Biochemist: The target is a bacterial Activator of Hsp90 ATPase homologue 1/2-like C-terminal domain-containing protein.

Target sequence: MKISIEAHIEQEIEAVWWAWNDPDCIARWNAASSDWHTTGSRVDLVVGGRFCHHMAAKDGSAGFDFTGTFTRVEAPTRLSFVMDDGREVDVQFASEPGGTWVQETFDAETSHTPAQQQAGWQGILDNFKRYVEAAG

Starting antibody Fv: VH: QVQLVQSGAEVKKPGSSVKVSCKASGPSFDNNYIHWVRQAPGQGLEWIGRIYPGDDETNYNQKFKGRATITADKSTSTAYMELSSLRSEDTAVYYCARGYIKRIGSLSYWGQGTLVTVSS VL: QIQLTQSPSSLSASVGDRVTITCSASSSFGTLYWYQQKPGKAPKAWIYYASMLESGVPSRFSGSGSGTDYTLTISSLQPEDFATYYCQQNDGGPYTFGGGTKVEIK

The two are predicted to dock like this:
Amino acid sequence: MKISIEAHIEQEIEAVWWAWNDPDCIARWNAASSDWHTTGSRVDLVVGGRFCHHMAAKDGSAGFDFTGTFTRVEAPTRLSFVMDDGREVDVQFASEPGGTWVQETFDAETSHTPAQQQAGWQGILDNFKRYVEAAG
Amino acid sequence: QVQLVQSGAEVKKPGSSVKVSCKASGPSFDNNYIHWVRQAPGQGLEWIGRIYPGDDETNYNQKFKGRATITADKSTSTAYMELSSLRSEDTAVYYCARGYIKRIGSLSYWGQGTLVTVSS
Amino acid sequence: QIQLTQSPSSLSASVGDRVTITCSASSSFGTLYWYQQKPGKAPKAWIYYASMLESGVPSRFSGSGSGTDYTLTISSLQPEDFATYYCQQNDGGPYTFGGGTKVEIK
Repeated sequence: MKISIEAHIEQEIEAVWWAWNDPDCIARWNAASSDWHTTGSRVDLVVGGRFCHHMAAKDGSAGFDFTGTFTRVEAPTRLSFVMDDGREVDVQFASEPGGTWVQETFDAETSHTPAQQQAGWQGILDNFKRYVEAAG
Repeated sequence: QVQLVQSGAEVKKPGSSVKVSCKASGPSFDNNYIHWVRQAPGQGLEWIGRIYPGDDETNYNQKFKGRATITADKSTSTAYMELSSLRSEDTAVYYCARGYIKRIGSLSYWGQGTLVTVSS
Repeated sequence: QIQLTQSPSSLSASVGDRVTITCSASSSFGTLYWYQQKPGKAPKAWIYYASMLESGVPSRFSGSGSGTDYTLTISSLQPEDFATYYCQQNDGGPYTFGGGTKVEIK
């Protein structure tokens, strides 16, 4: 089962693409809530390259690594990867009037409802939108 | 356009501290990292650390952790770098620099530099 | 942490020569940036994303490379090109500069 989320971001596609993939930027935006943050990011942005983002609760109570392998890197329009649990993610970027359209499509997991997963992933995408628009 | 203007040259004795300022003009001070980079005479560029003024989060080159303190004042759009326990090898030009969202990962805007001389 | 090795550390060349500077990263992270610095001046951003020229950079400059190996090339050296050139990469936090390549005109 695949779930899709999307956003319109009021920034040029090159800024959106590099903010999505730059470890310094990822550390600023990659959290769905103010109780969490990303404390370390590594990105090898090539097909077959690996990424690792350490995500943690700010109070130190929990943490995990979000890890995977890129399967498609077509700057600045298309990015695909497989997470280490085997779930696939596809991200598309398109220039449009006033900014960039971003669509993210991911394989659902079975331990949460589709609605819960969609809300969590959309929350992170919305935080990305806020970050990129405020920086520019 | 972003411009970065730094405080003037300083002469310091070993063991003292120095605090260099960097006033930014232009938009988005809160939402872009301000970096500090130094260059000893005849030497290359050395990254000291950075601050995100929006939330005061800092990162330091491990070499300077414990001696360097980077701060920002959002109300005046000014960043500061303080280096303590100065030694003769800290003699350098200290630069502030800022990135640009369309060229993430590069330092697109540089201050004019501040010469700090440490001598007895 | 990424180590960036620039080669050569210095060179002398004549006006009109083709000059090539290399930068090798110890690991393959992100992409690479180049800076030009003239004596007594702050560095200037010169090339971003390995190959994209900053505004105002003459077309005789080019950048190439990916992974761990990158080059900056000046196709026909001009007197105003004497400077030190630095490569730079970030490693998920720390910024790292290469040691620099000083280009002198004969």

Structural biologist: All structures and binding effects here are computed, and would need confirming by experiment.

Biochemist: Numbering each chain sequentially, does heavy p.Tyr52Trp weaken or strengthen binding?

Structural biologist: It weakens predicted binding. Tyr52 in CDR-H2 lies against target Arg28. Tryptophan may be too bulky there, but this candidate yields no reliable pose to check.

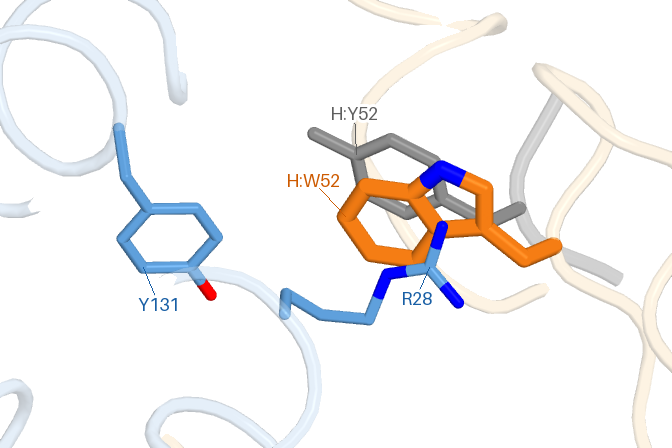
Heavy p.Tyr52Trp, old side chain gray and new orange, with target Arg28 and Tyr131 in blue. Dashes in these pictures mark polar contacts in a single prediction; the discussion ignores those that don't recur across predictions.

Biochemist: Is heavy p.Arg50Gln worth making?

Structural biologist: Probably not; binding is predicted to fall. Arg50 in CDR-H2 forms a salt bridge with target Asp24. Neutral glutamine cannot, which is the likely cost, though its placement is uncertain.

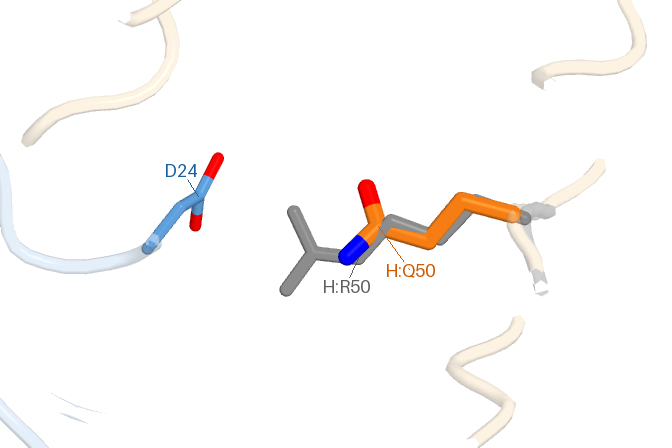
Heavy p.Arg50Gln, overlaid on the earlier pose, with target Asp24.

Biochemist: How does heavy p.Ile104Pro affect recognition?

Structural biologist: Predicted recognition improves greatly, making this the incumbent, the design to beat. Both residues touch target Trp18, Asp22 and Cys25, so contacts don't explain the gain. Proline may stiffen CDR-H3 in a suitable shape.

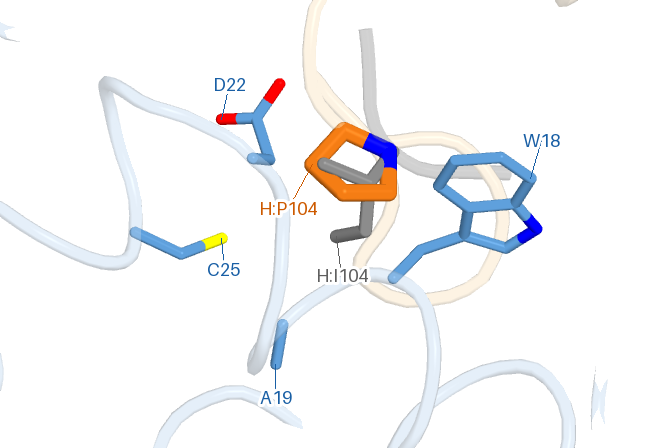
Heavy p.Ile104Pro with target Trp18, Ala19, Asp22 and Cys25.

Biochemist: Does heavy p.Tyr52Arg weaken or strengthen binding?

Structural biologist: It weakens predicted binding sharply. No dependable pose emerges, but replacing the ring beside target Arg28 with another positive charge plausibly trades packing for repulsion.

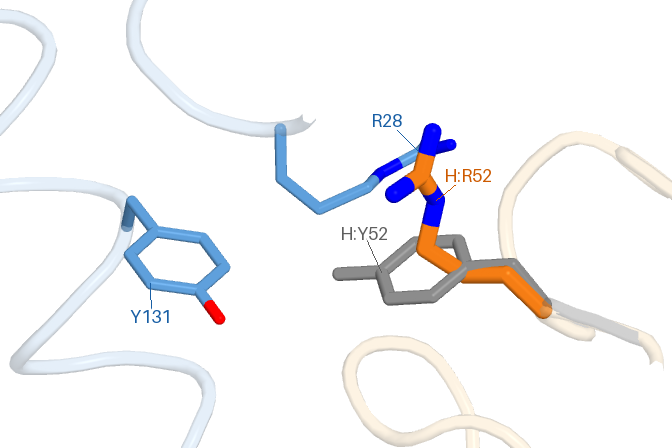
Heavy p.Tyr52Arg, overlaid on the earlier pose, with target Arg28 and Tyr131.

Biochemist: Would heavy p.Pro104Tyr be worthwhile?

Structural biologist: Probably not; expected binding drops. Tyrosine keeps proline's contacts and adds target Ala19, suggesting that loop shape matters more here than extra contact.

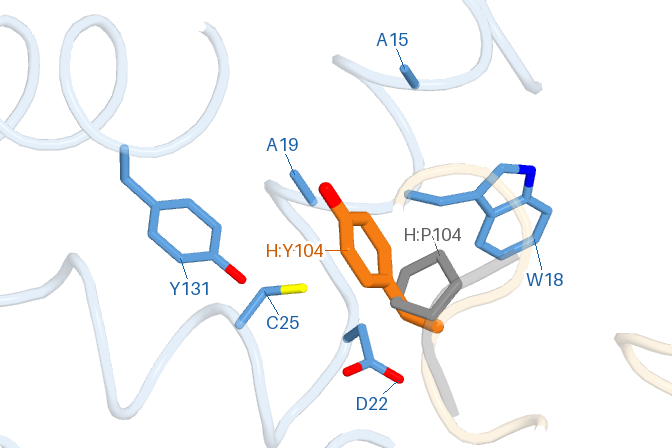
Heavy p.Pro104Tyr with target Trp18, Ala19, Asp22 and Cys25.

Biochemist: What does heavy p.Asn32His/p.Lys102Tyr do to recognition?

Structural biologist: Modelled recognition looks essentially the same, so the incumbent stays. In CDR-H1, His32 loses asparagine's hydrogen bond to the backbone of target Ala135. In CDR-H3, Tyr102 gives up lysine's salt bridge to target Glu12, keeps Ala15 and adds Ala19, while heavy Ile101 gains target Tyr131. These changes may cancel.

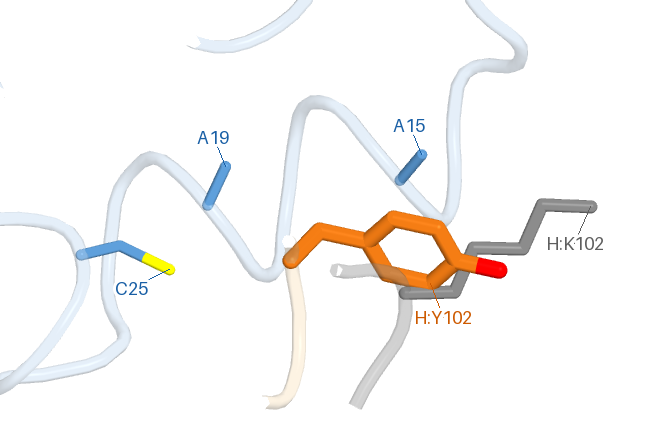
Heavy p.Lys102Tyr, the old binder overlaid on the new pose, with target Ala15, Ala19 and Cys25.

Biochemist: Is binding weaker or stronger with heavy p.Asp30Thr/p.Gly105Ser?

Structural biologist: Stronger, by prediction, and both substitutions join the incumbent. In CDR-H3, Gly105 only grazes target Asp22, whereas serine hydrogen-bonds to Asp22 and Asp24 and rests against Pro23. Neither residue at CDR-H1 position 30 holds a steady contact, and that loop lets go of target Ala134 and Ala135. A hydroxyl suits the acidic patch, but neither substitution is tested alone.

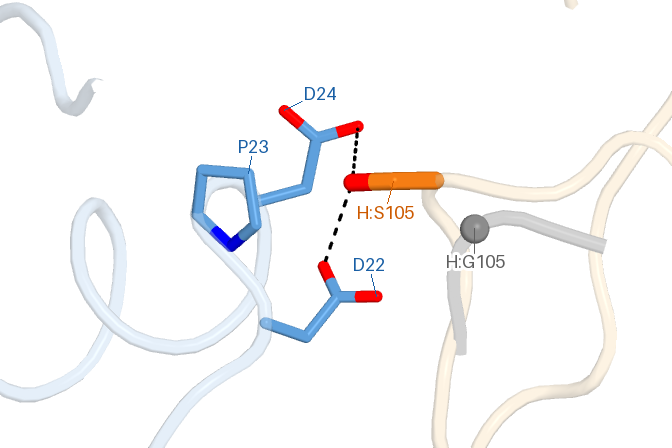
Heavy p.Gly105Ser with target Asp22, Pro23 and Asp24.

Biochemist: What about light p.Tyr95Ala? Worth it?

Structural biologist: Probably not; binding is predicted to fall steeply. Tyr95 in CDR-L3 hydrogen-bonds to target Asp24, which alanine's methyl cannot do. Contacts elsewhere with target Pro23 and Trp18 also disappear.

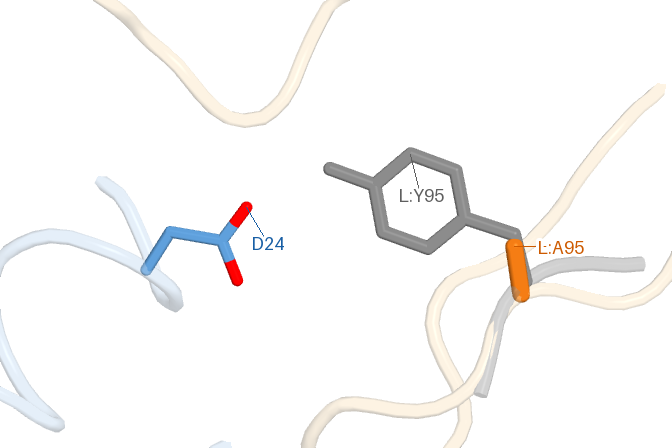
Light p.Tyr95Ala with target Asp24.

Biochemist: Can you explain how heavy p.Ile101Thr affects recognition?

Structural biologist: Predicted recognition hardly changes, and isoleucine stays. Both of these beta-branched residues touch target Ala135 from CDR-H3. An added hydrogen bond from light Thr31 to the backbone of target Val43 brings no evident benefit.

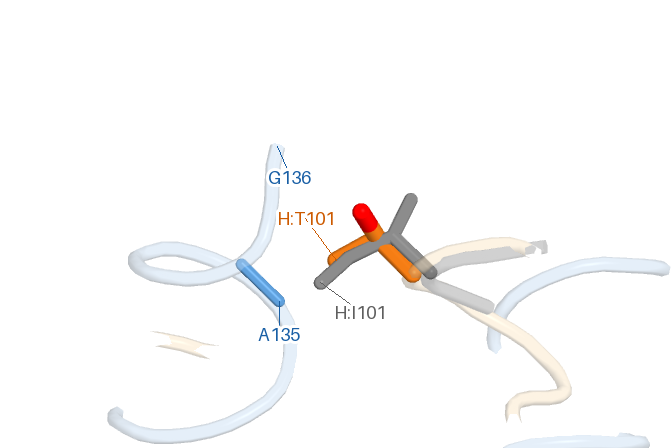
Heavy p.Ile101Thr with target Ala135 and Gly136.

Biochemist: Does light p.Gly92Ala weaken or strengthen binding?

Structural biologist: It weakens computed binding. Gly92 in CDR-L3 skims the target strand from Thr39 to Arg42; alanine brushes only Ser41. The heavy chain loses packing at target Trp18, Pro23 and Asp24, though it regains Ala134 and Ala135. The added methyl may nudge the binder aside.

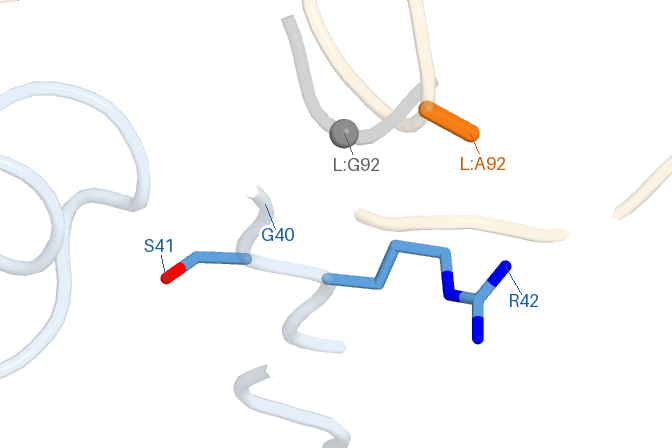
Light p.Gly92Ala with target Gly40, Ser41 and Arg42.

Biochemist: Is heavy p.Ile101Leu worth having?

Structural biologist: Probably not; a loss in binding is predicted. Leucine keeps target Ala135 and adds Ala15, but contacts elsewhere with target Trp18, Pro23 and Val43 go. Since threonine is tolerated, beta branching may help position the loop.

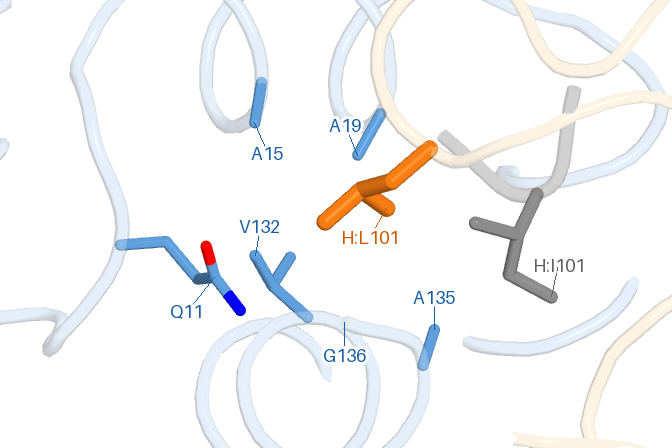
Heavy p.Ile101Leu with target Gln11, Ala15, Val132 and Ala135.

Biochemist: How does recognition respond to light p.Asn90Val/p.Gly92Ala?

Structural biologist: It suffers badly in the prediction. Asn90 in CDR-L3 sits against target Pro23 and hydrogen-bonds to Asp24; valine merely grazes them. Ala92 no longer brushes target Arg42, and heavy Ser105 loses Pro23 and Asp24. The drop exceeds that with p.Gly92Ala alone, suggesting valine adds harm.

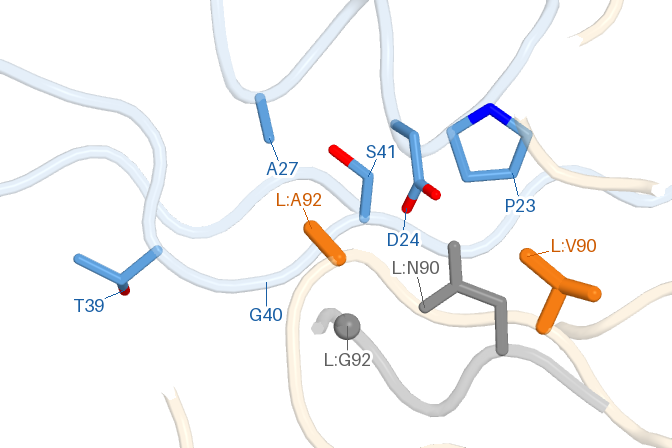
Light p.Asn90Val/p.Gly92Ala, the old binder overlaid on the new pose, with target Pro23, Asp24 and Thr39 to Ser41.

Biochemist: Does light p.Tyr48Met/p.Met52Phe weaken or strengthen binding?

Structural biologist: Neither; predicted binding is steady, and the incumbent remains. Framework position 48 loses target Trp18, while CDR-L2 position 52, previously without a steady partner, reaches Trp18 and Ala75. One ring may stand in for the other, although contacts also shift elsewhere.

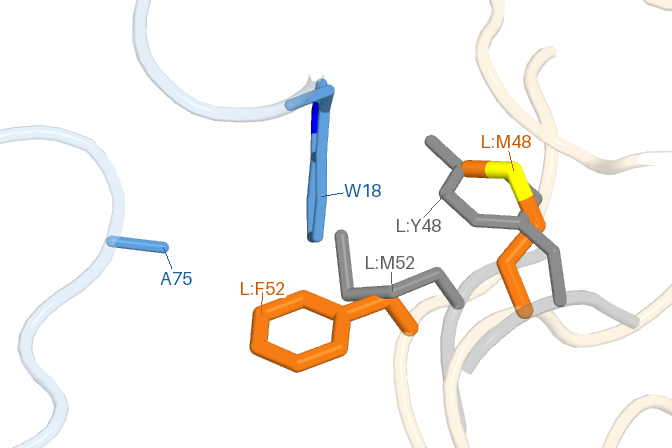
Light p.Tyr48Met/p.Met52Phe with target Trp18 and Ala75.

Biochemist: Would heavy p.Arg103Asp pay off?

Structural biologist: Probably not; expected binding plunges. Arg103 in CDR-H3 leans on target Trp18. Short, negative aspartate suits an aromatic face poorly and might be repelled by target Asp22, but there is no trustworthy pose to confirm this.

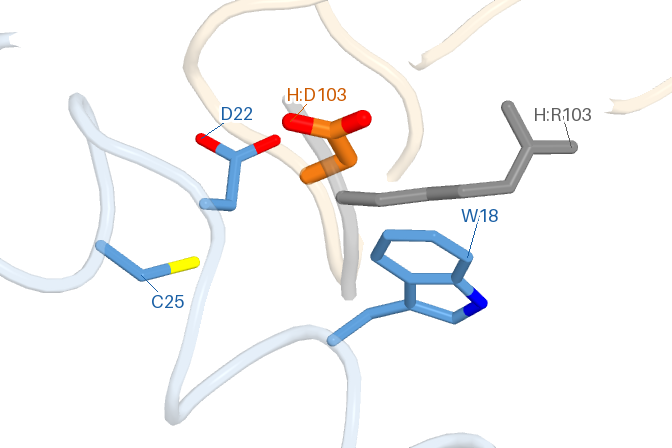
Heavy p.Arg103Asp, overlaid on the earlier pose, with target Trp18, Asp22 and Cys25.

Biochemist: What is the effect of light p.Tyr48His/p.Tyr95Glu on recognition?

Structural biologist: Predicted recognition suffers severely, and the candidate cannot be placed reliably. In the incumbent, Tyr48 touches target Trp18 and Tyr95 bonds to target Asp24. Glutamate could repel that aspartate, but the two effects cannot be separated.

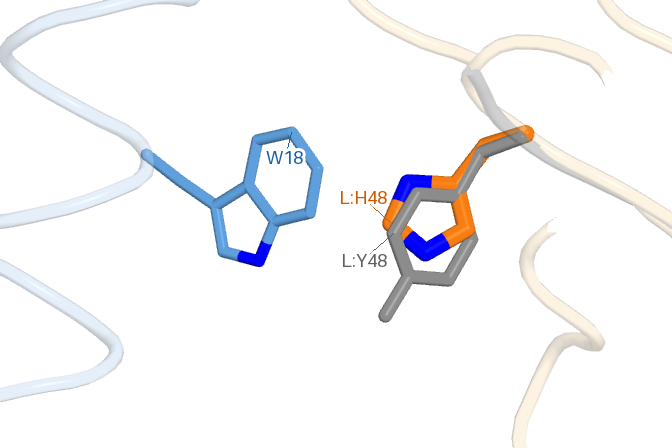
Light p.Tyr48His, overlaid on the earlier pose, with target Trp18.

Biochemist: Is binding weaker or stronger with heavy p.Lys102Phe/light p.Tyr95Val?

Structural biologist: Neither; computed binding holds level, so the incumbent stands. Lys102 touches only target Ala15, while phenylalanine adds Gln11, Trp18, Val132, Ala135 and a backbone hydrogen bond with Ala19. Light Val95 loses tyrosine's bond to target Asp24, possibly offsetting that packing.

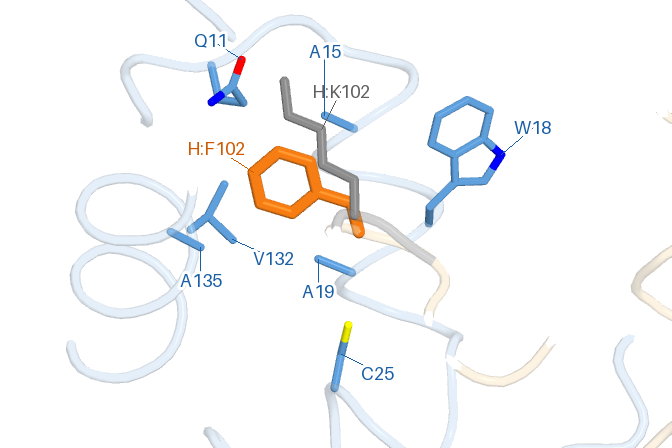
Heavy p.Lys102Phe with target Gln11, Ala15, Trp18, Ala19, Val132 and Ala135.

Biochemist: Is heavy p.Lys102Phe worth it alone?

Structural biologist: Probably, yes. A gain in binding is predicted, and this becomes the incumbent. Phenylalanine makes the same contacts plus target Gly136, although light Tyr48 and Tyr49 lose target Trp18. Its ring seems to suit this largely nonpolar helical surface better than lysine. The comparison also implicates light p.Tyr95Val as the previous candidate's handicap.

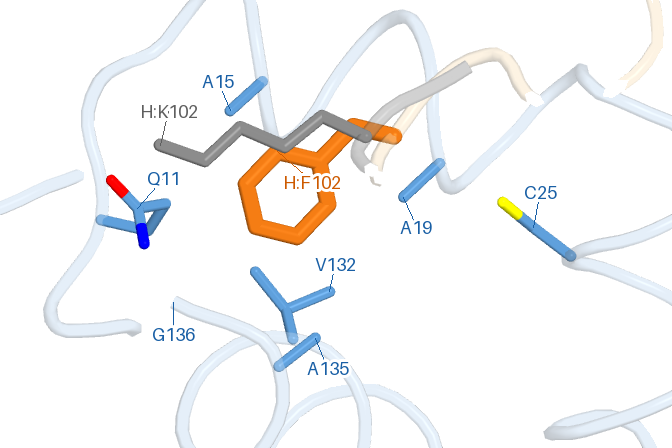
Heavy p.Lys102Phe with target Gln11, Ala15, Ala19, Val132, Ala135 and Gly136.

Biochemist: Which candidate ranks highest overall?

Structural biologist: The one carrying heavy p.Asp30Thr/p.Lys102Phe/p.Ile104Pro/p.Gly105Ser, with the light chain unchanged. It is predicted to bind far better than the start, through a confidently modelled interface.

Its sequence: VH: QVQLVQSGAEVKKPGSSVKVSCKASGPSFTNNYIHWVRQAPGQGLEWIGRIYPGDDETNYNQKFKGRATITADKSTSTAYMELSSLRSEDTAVYYCARGYIFRPSSLSYWGQGTLVTVSS VL: QIQLTQSPSSLSASVGDRVTITCSASSSFGTLYWYQQKPGKAPKAWIYYASMLESGVPSRFSGSGSGTDYTLTISSLQPEDFATYYCQQNDGGPYTFGGGTKVEIK

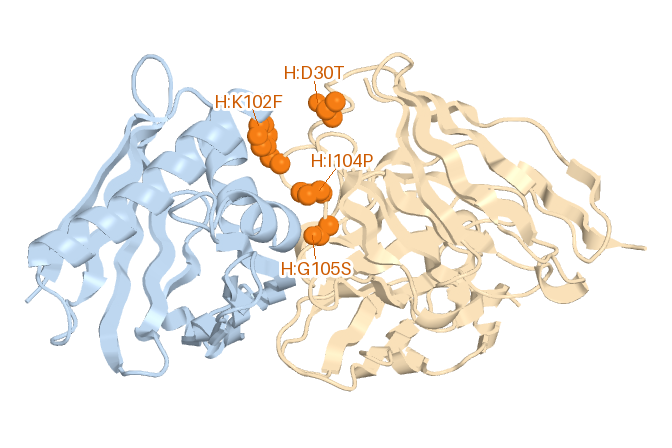
The whole final complex, target pale blue and binder pale orange, with side chains that differ from the start as orange spheres.

Biochemist: So what does this target want from a binder?

Structural biologist: The predictions favor surrounding target Asp24 with a positive charge, heavy Arg50, and hydrogen-bond donors: heavy Ser105, light Asn90 and light Tyr95. Target Arg28 takes rings and acids, namely heavy Tyr33, Tyr52, Asp55 and Glu57, while target Arg42 takes light Phe29 and Asp91.

In CDR-H3, they favor a beta-branched residue at 101, phenylalanine at 102 against the target's helices, arginine at 103 beside target Trp18, and proline at 104. Tyrosine at 102, seen only in a pair, shows no similar gain.

They argue against removing partners of target Asp24, placing acid at heavy 103, enlarging light Gly92, or replacing heavy Tyr52 with tryptophan or arginine. Extra contact alone is not enough, as heavy Leu101 and Tyr104 illustrate.